# Substitutions in a nanobody against an HD domain protein

Our target was an HD domain protein from Bacteroidales, possibly one domain of a longer chain. The site lay almost entirely on helices and mixed hydrophobic side chains with polar and charged ones.

Target sequence: MLGNQEKSIVQCAAALACQLHRGQVDKAGVDYFTGHLTTVAKMGSTWQEQIIGYLHDASEDTPNSVEQVLNLLDEKLESLLSDSDREEFTVALRLLNHHLAPDRETYIQRIKRNALAKAVKMHDLTHNMDLSRLPNPTRKDYERVKRYKKEYDYLSKL

The binder was a 125-residue nanobody, which began as: QVQLVESGGGVVQTGDSLMLSCTVSGHILEFGSMGWFRQTPRKQREFVAAILWLLDKIIYGNSVKGRFTVSRDNAKNMVYLRMNSLKPEDTAVYFCAVTWSVLEDLLREEGWKYWGQGTQVTVSS

In silico complex, binder last:
């Protein structure tokens, strides 16, 4: 159950994600914010998962660093994030930026060790594995989903 | 085009067991959830059982839990429904279904995209 302050922070993260990803679409041509980002955020069971769900691709897909993303979020907030929450979000967002890892295997391994990043990545993989979103899946789409399934299974084990 | 063909239906007596099979064409089993629904005349299809693609989670409808078992054999592209302790209330046309969707409500028929033609199961008193 989210309190009023937590709902407000999540709404600010949604507004920021909408602004940063304006004009972006997914592989099926669906608006990236209303489609992918909102779907991933809504899978979150905590306000932290919802915030990171909205923002998980911001430093990957826009010209903003993780620090810049969190500074922009703070500008929208009535009250700043606590130092603890900001640190938690910084770590999760850095882990979720695949450009900051040397390879895909290391990227997924590092994510598994962090509870917040792991939860959000599993939501992200779930949405990306949904072949019903693609009208005409190609052989490359099937191979990608096979890889994502293996990553999901790895992340799901204790 | 995905094709599903059910088999194994028939007439049995109360208390008997029966196994239904569903042959699924193509690669849908590698990338999808599978399930069983049943329908009596003038009613909507009722959820019976499913194996969800993520984590192979198995879900049963309340009226069949403990009596029915769903399983699959991906090497043979087959889905099975073993029905034990059959009752007259289990009389219905049984449908196999599959879907690539991972986010739809799979307890409802609207969550499933591909359906077989159905096989009749009749349980006599």

Nothing here was measured; all structures and effects on binding were computed. Residues were numbered sequentially along each chain, not by an antibody scheme. Each round altered the best design so far, which I'll call the reference.

Round 1. We began with F31M in CDR1 and S101F in CDR3. The binder's F31 lay against target L131, Y142 and K146, while S101 grazed target D130 and S132. Predicted affinity declined, and the starting design remained the reference. The variant could not be placed reliably on the target, so contacts offered no explanation, and neither substitution could be singled out.

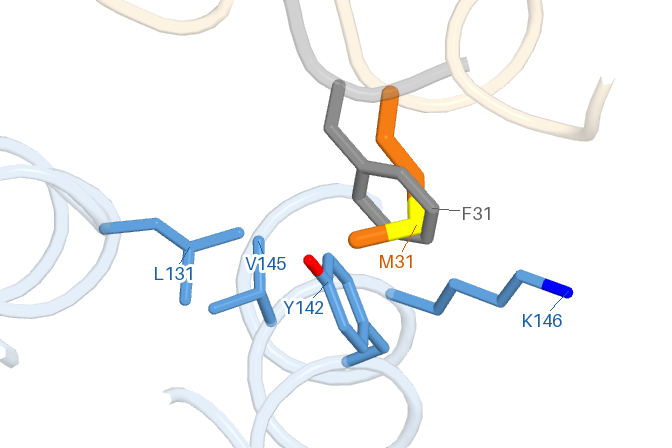
F31M beside target L131, Y142, V145 and K146, with the old side chain gray, the new one orange and the target's residues blue. Dashes in these pictures mark polar contacts in a single prediction; some don't hold up in repeat predictions, and the text doesn't count them.

Round 2. Next came D56N, at a CDR2 aspartate with no lasting target contact. The binder's modelled hold was stronger, and this became the reference. N56 hydrogen-bonded to target K149 and D153, although binder L55 lost its packing on target Y152. An amide can both donate and accept hydrogen bonds, so it probably suited this lysine and aspartate pair better than a carboxylate, which D153 would repel.

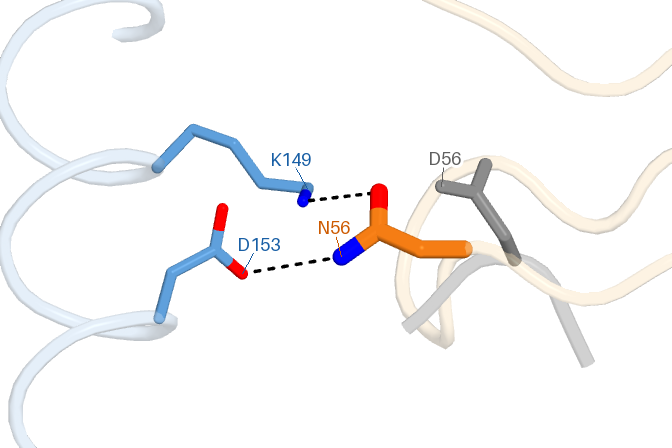
D56N with target K149 and D153.

Round 3. L54R replaced a CDR2 leucine that rested on target Y152. Following this substitution, the complex showed severely impaired predicted binding, so leucine stayed. No dependable pose emerged, but a long, charged side chain may have been unwelcome near the target's hydrophobic residues and its positive K149.

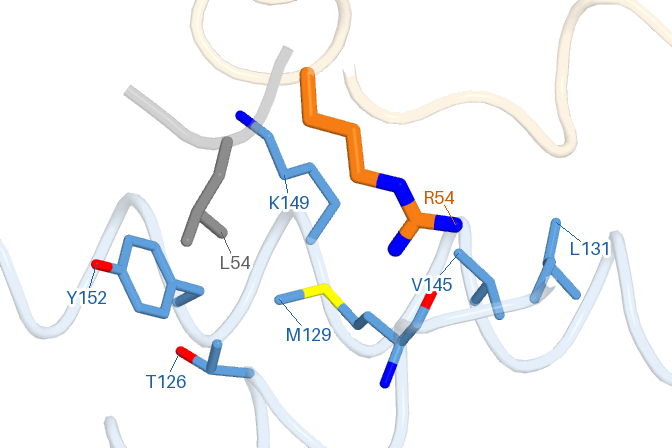
L54R laid onto the earlier design's pose, amid target T126, M129, L131, V145, K149 and Y152.

Round 4. L54F exchanged that same leucine, next to target Y152, for an aromatic residue. Swapping it in left a weaker predicted binder, and it was dropped. The ring touched target T126 and M129 as well as Y152. Wider contact was evidently not enough, and shape may have mattered more.

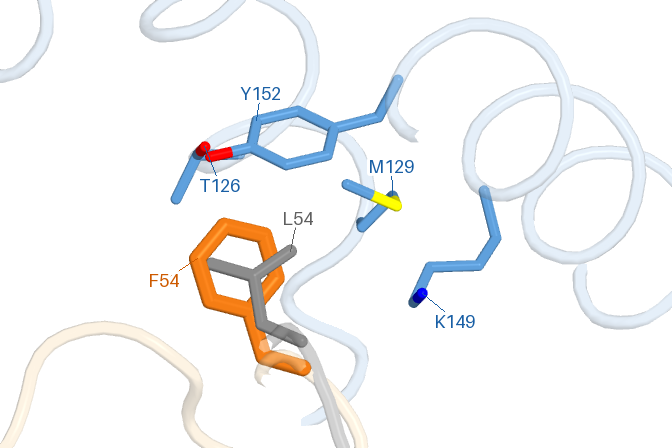
L54F with target T126, M129, K149 and Y152.

Round 5. I58T changed a CDR2 residue that made no consistent contact with the target. Applied to the reference, it was computed to be roughly neutral for binding and was not kept. T58 also stayed off the target, which may explain the tolerance. Elsewhere, binder E30 gained a salt bridge to target K146 and binder L54 met target K149, without apparent net benefit.

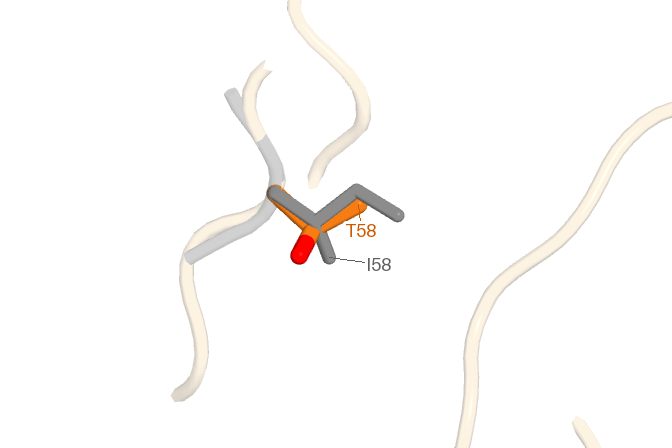
I58T, with the old binder laid onto the new pose and no target residue near enough to draw.

Round 6. S101M took us back to the serine that brushed target D130 and S132. The variant was expected to bind far more weakly than the reference, which stood. Its pose was uncertain, so I can only suggest that this position had little room for a larger side chain, a reading that also fitted round 1.

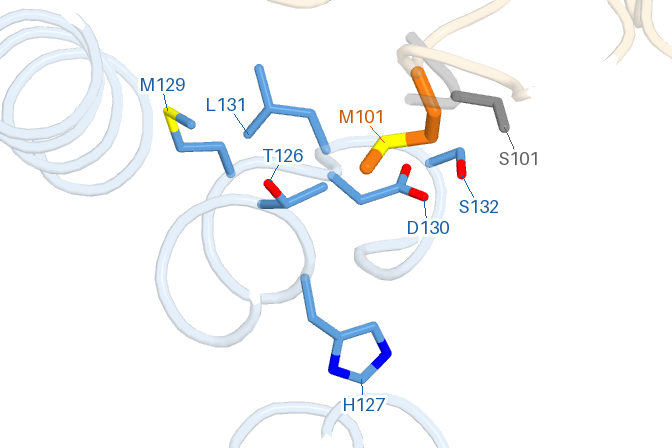
S101M laid onto the earlier design's pose, near target T126, H127, M129, D130, L131 and S132.

Round 7. L103T altered a CDR3 leucine that leaned on target M43. Predicted affinity improved greatly, giving us a new reference. T103 packed against target H127 and D130 and formed hydrogen bonds to D130, including one involving backbone. A small side chain with a hydroxyl plausibly suited that carboxylate better than leucine had. CDR2 rearranged too: binder L54 left target Y152 for M129, V145 and K149, while binder W53 gave up M129 and V145.

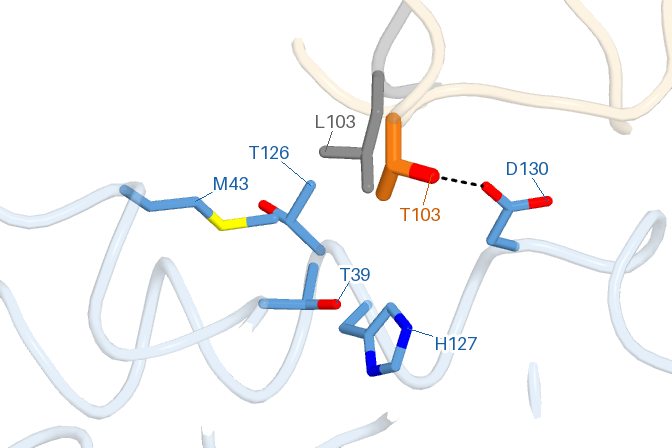
L103T with target T39, M43, T126, H127 and D130.

Round 8. L54I and L55I came together. L54 now sat against target M129, V145 and K149, with a backbone hydrogen bond to K149, and L55 lay on target T126 and Y152. In this variant the computed hold was weaker, so both leucines stayed. I55 preserved its position's contacts, whereas I54 kept only M129 and the hydrogen bond. Isoleucine branches closer to the backbone, which may have compromised the fit at either position.

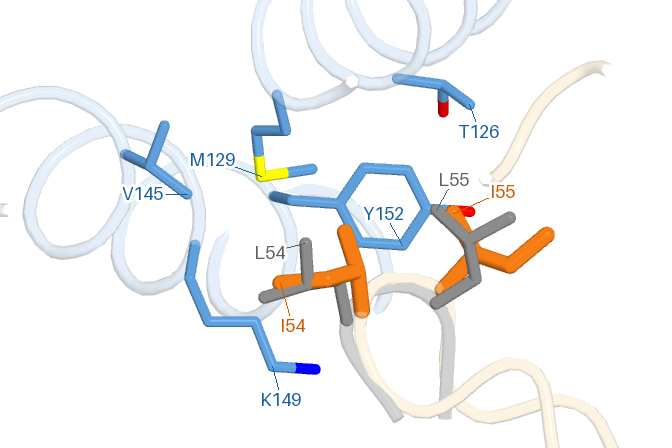
L54I and L55I with target T126, M129, V145, K149 and Y152.

Round 9. L54I was then made alone, at the leucine contacting target M129, V145 and K149. The complex showed greatly impaired binding in the prediction, and the reference was retained. I54 shifted to target T126, M129 and Y152 and lost the backbone bond, while binder L55 lost T126 and Y152. The isoleucine seemed to displace its neighbor, and new packing by binder I28 and W53 did not compensate.

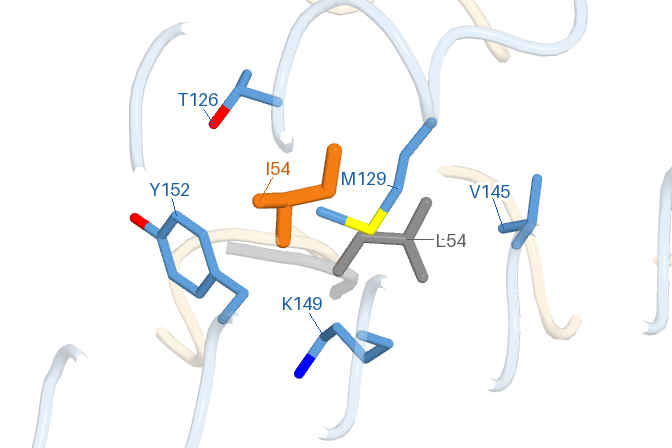
L54I with target T126, M129, V145, K149 and Y152.

Round 10. W53E in CDR2 was paired with V102L in CDR3. W53 had a backbone hydrogen bond to target K149; V102 had one to target D130 and touched both T126 and D130. Swapping in the pair left a predicted binder about as good as the reference, which stayed. Both backbone bonds survived, and L102 added target M129. Losses nearby may have offset that gain: binder S101 lost its hydrogen bond to D130, and binder T103 lost its backbone bond to D130 and its contact with H127.

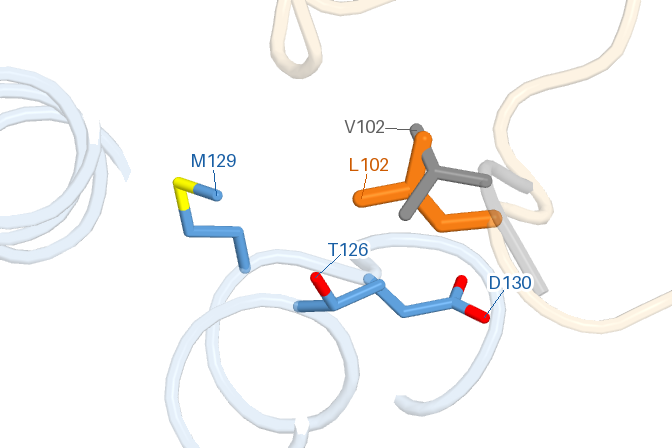
V102L with target T126, M129 and D130.

Round 11. L54P put proline in place of the leucine on target M129, V145 and K149. Applied to the reference, it was predicted to disfavor binding and was set aside. P54 touched target T126, M129, K149 and Y152, but binder positions 53, 54 and 56 all lost their hydrogen bonds to K149. Proline's constrained backbone probably reshaped the loop, at a cost that extra packing by binder W53 and W100 did not cover.

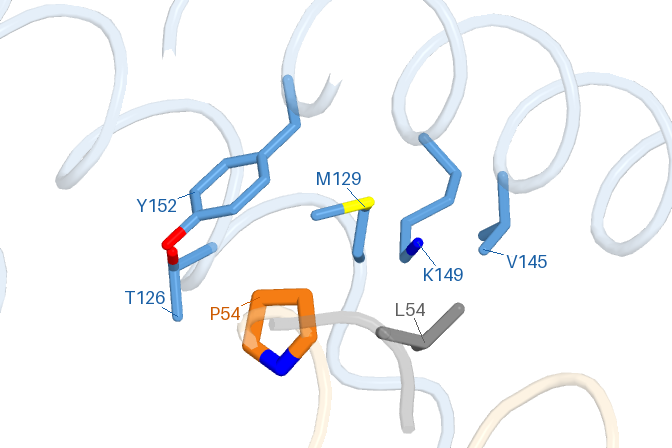
L54P with target T126, M129, V145, K149 and Y152.

Round 12. Here L54Q, L55W, S101L and V102G were combined. Between them, the two leucines covered target T126, M129, V145, K149 and Y152; S101 and V102 hydrogen-bonded to target D130, and V102 also touched T126. The variant was expected to bind much more weakly and was discarded. With no trustworthy pose, the cause stayed open, although other substitutions at 54 and 101 had already fared poorly alone.

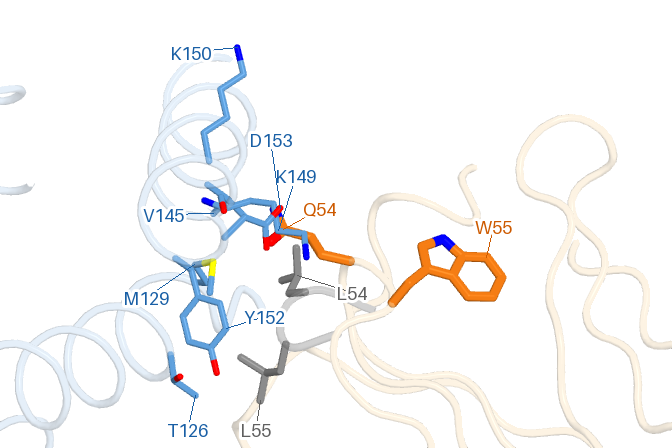
L54Q and L55W laid onto the earlier design's pose, with target T126, M129, V145, K149, K150, Y152 and D153.

Round 13. W53E and V102L returned, joined by E104G and G111A in CDR3. As before, W53 bonded to target K149 and V102 met target T126 and D130, while E104 and G111 had no stable target contact. Predicted affinity improved, and all four entered the reference. E53 and L102 kept their backbone bonds, L102 rested on target M129 and D130, and binder T103 reached target T39, though some contacts with D130 and Y142 disappeared. G104 and A111 stayed off the target. Comparison with round 10 suggested that one or both helped in this setting, perhaps through loop conformation, but the contacts did not show how.

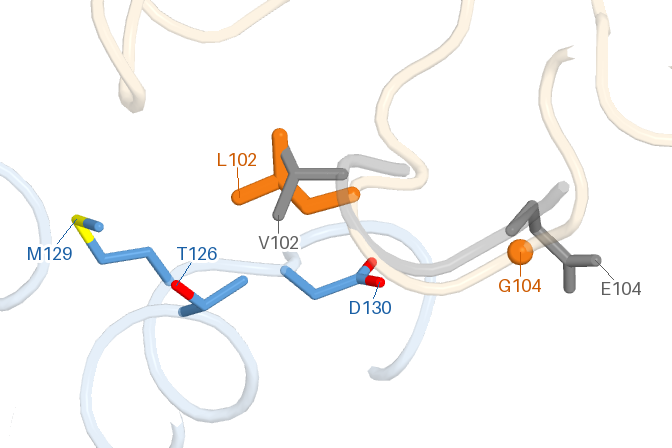
V102L and E104G with target T126, M129 and D130.

Round 14. F31L and G32A changed CDR1, where F31 contacted target L131, Y142, V145 and K146 and G32 had no regular partner. The modelled hold on the target was stronger, and both were carried forward. L31 kept all those contacts except K146, and A32 made none. Binder L54 lost target V145, and binder W100 lost target S132, so the contacts did not explain the gain. Leucine may have fitted better, or alanine may have steadied the loop.

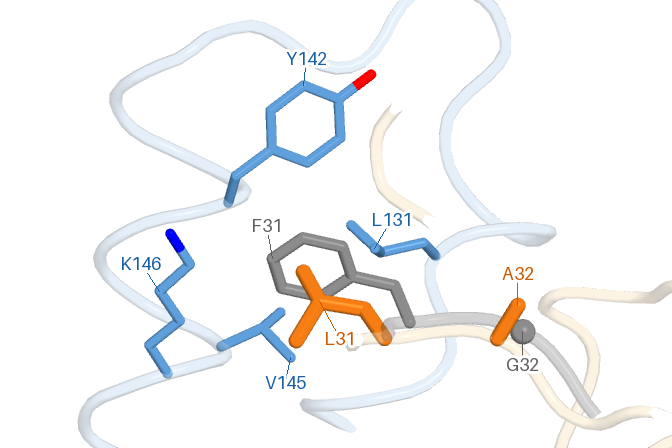
F31L and G32A with target L131, Y142, V145 and K146.

Round 15. L55A shortened the leucine lying on target T126 and Y152. Following this substitution, computed binding was sharply impaired, and the reference stood. A55 only skimmed Y152, which suggested that a methyl group was too short to cover this patch.

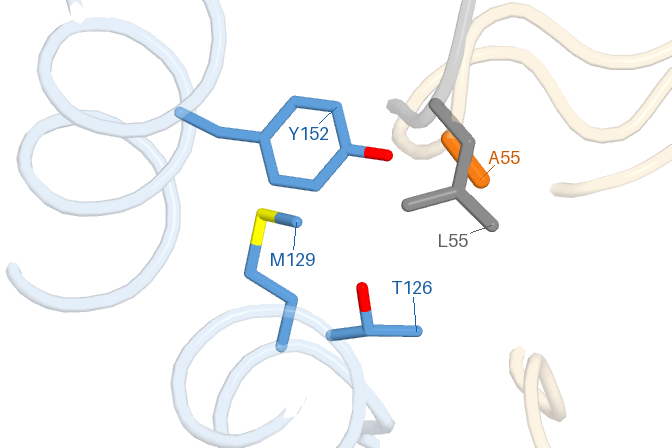
L55A with target T126, M129 and Y152.

The best design was therefore the one from round 14, predicted to bind far better than the start and with a confidently modelled interface. It carried F31L, G32A, W53E, D56N, V102L, L103T, E104G and G111A.

Final sequence: QVQLVESGGGVVQTGDSLMLSCTVSGHILELASMGWFRQTPRKQREFVAAILELLNKIIYGNSVKGRFTVSRDNAKNMVYLRMNSLKPEDTAVYFCAVTWSLTGDLLREEAWKYWGQGTQVTVSS

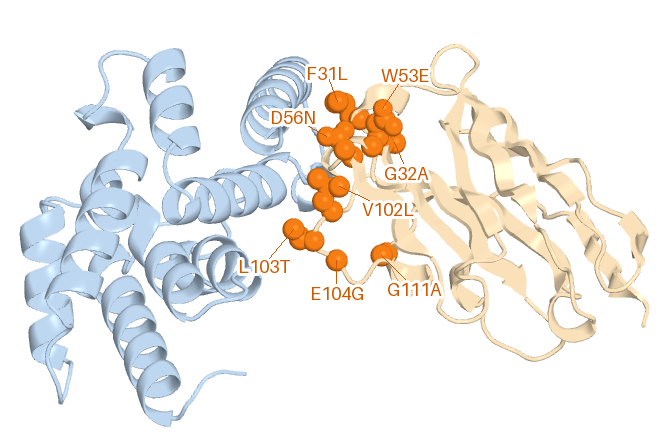
The whole final complex, with the target pale blue, the binder pale orange and side chains that differ from the start as orange spheres.

So what did this target want? The predictions favored hydrophobic packing flanked by neutral hydrogen-bonding side chains. In CDR2, that meant leucine at 54 against target M129 and K149, leucine at 55 against T126 and Y152, and asparagine at 56 for K149 and D153. In CDR3, it meant threonine at 103 bonding to target D130, with W100 and L102 adding packing and backbone bonds at target L131 and D130. In CDR1, L31 covered target L131, Y142 and V145, supported by two residues never varied, I28 on target Y142 and E30 paired with target K146. The predictions disfavored large hydrophobic side chains at binder position 101, trimming 55 to alanine, and every replacement tried at 54, even leucine's own isomer.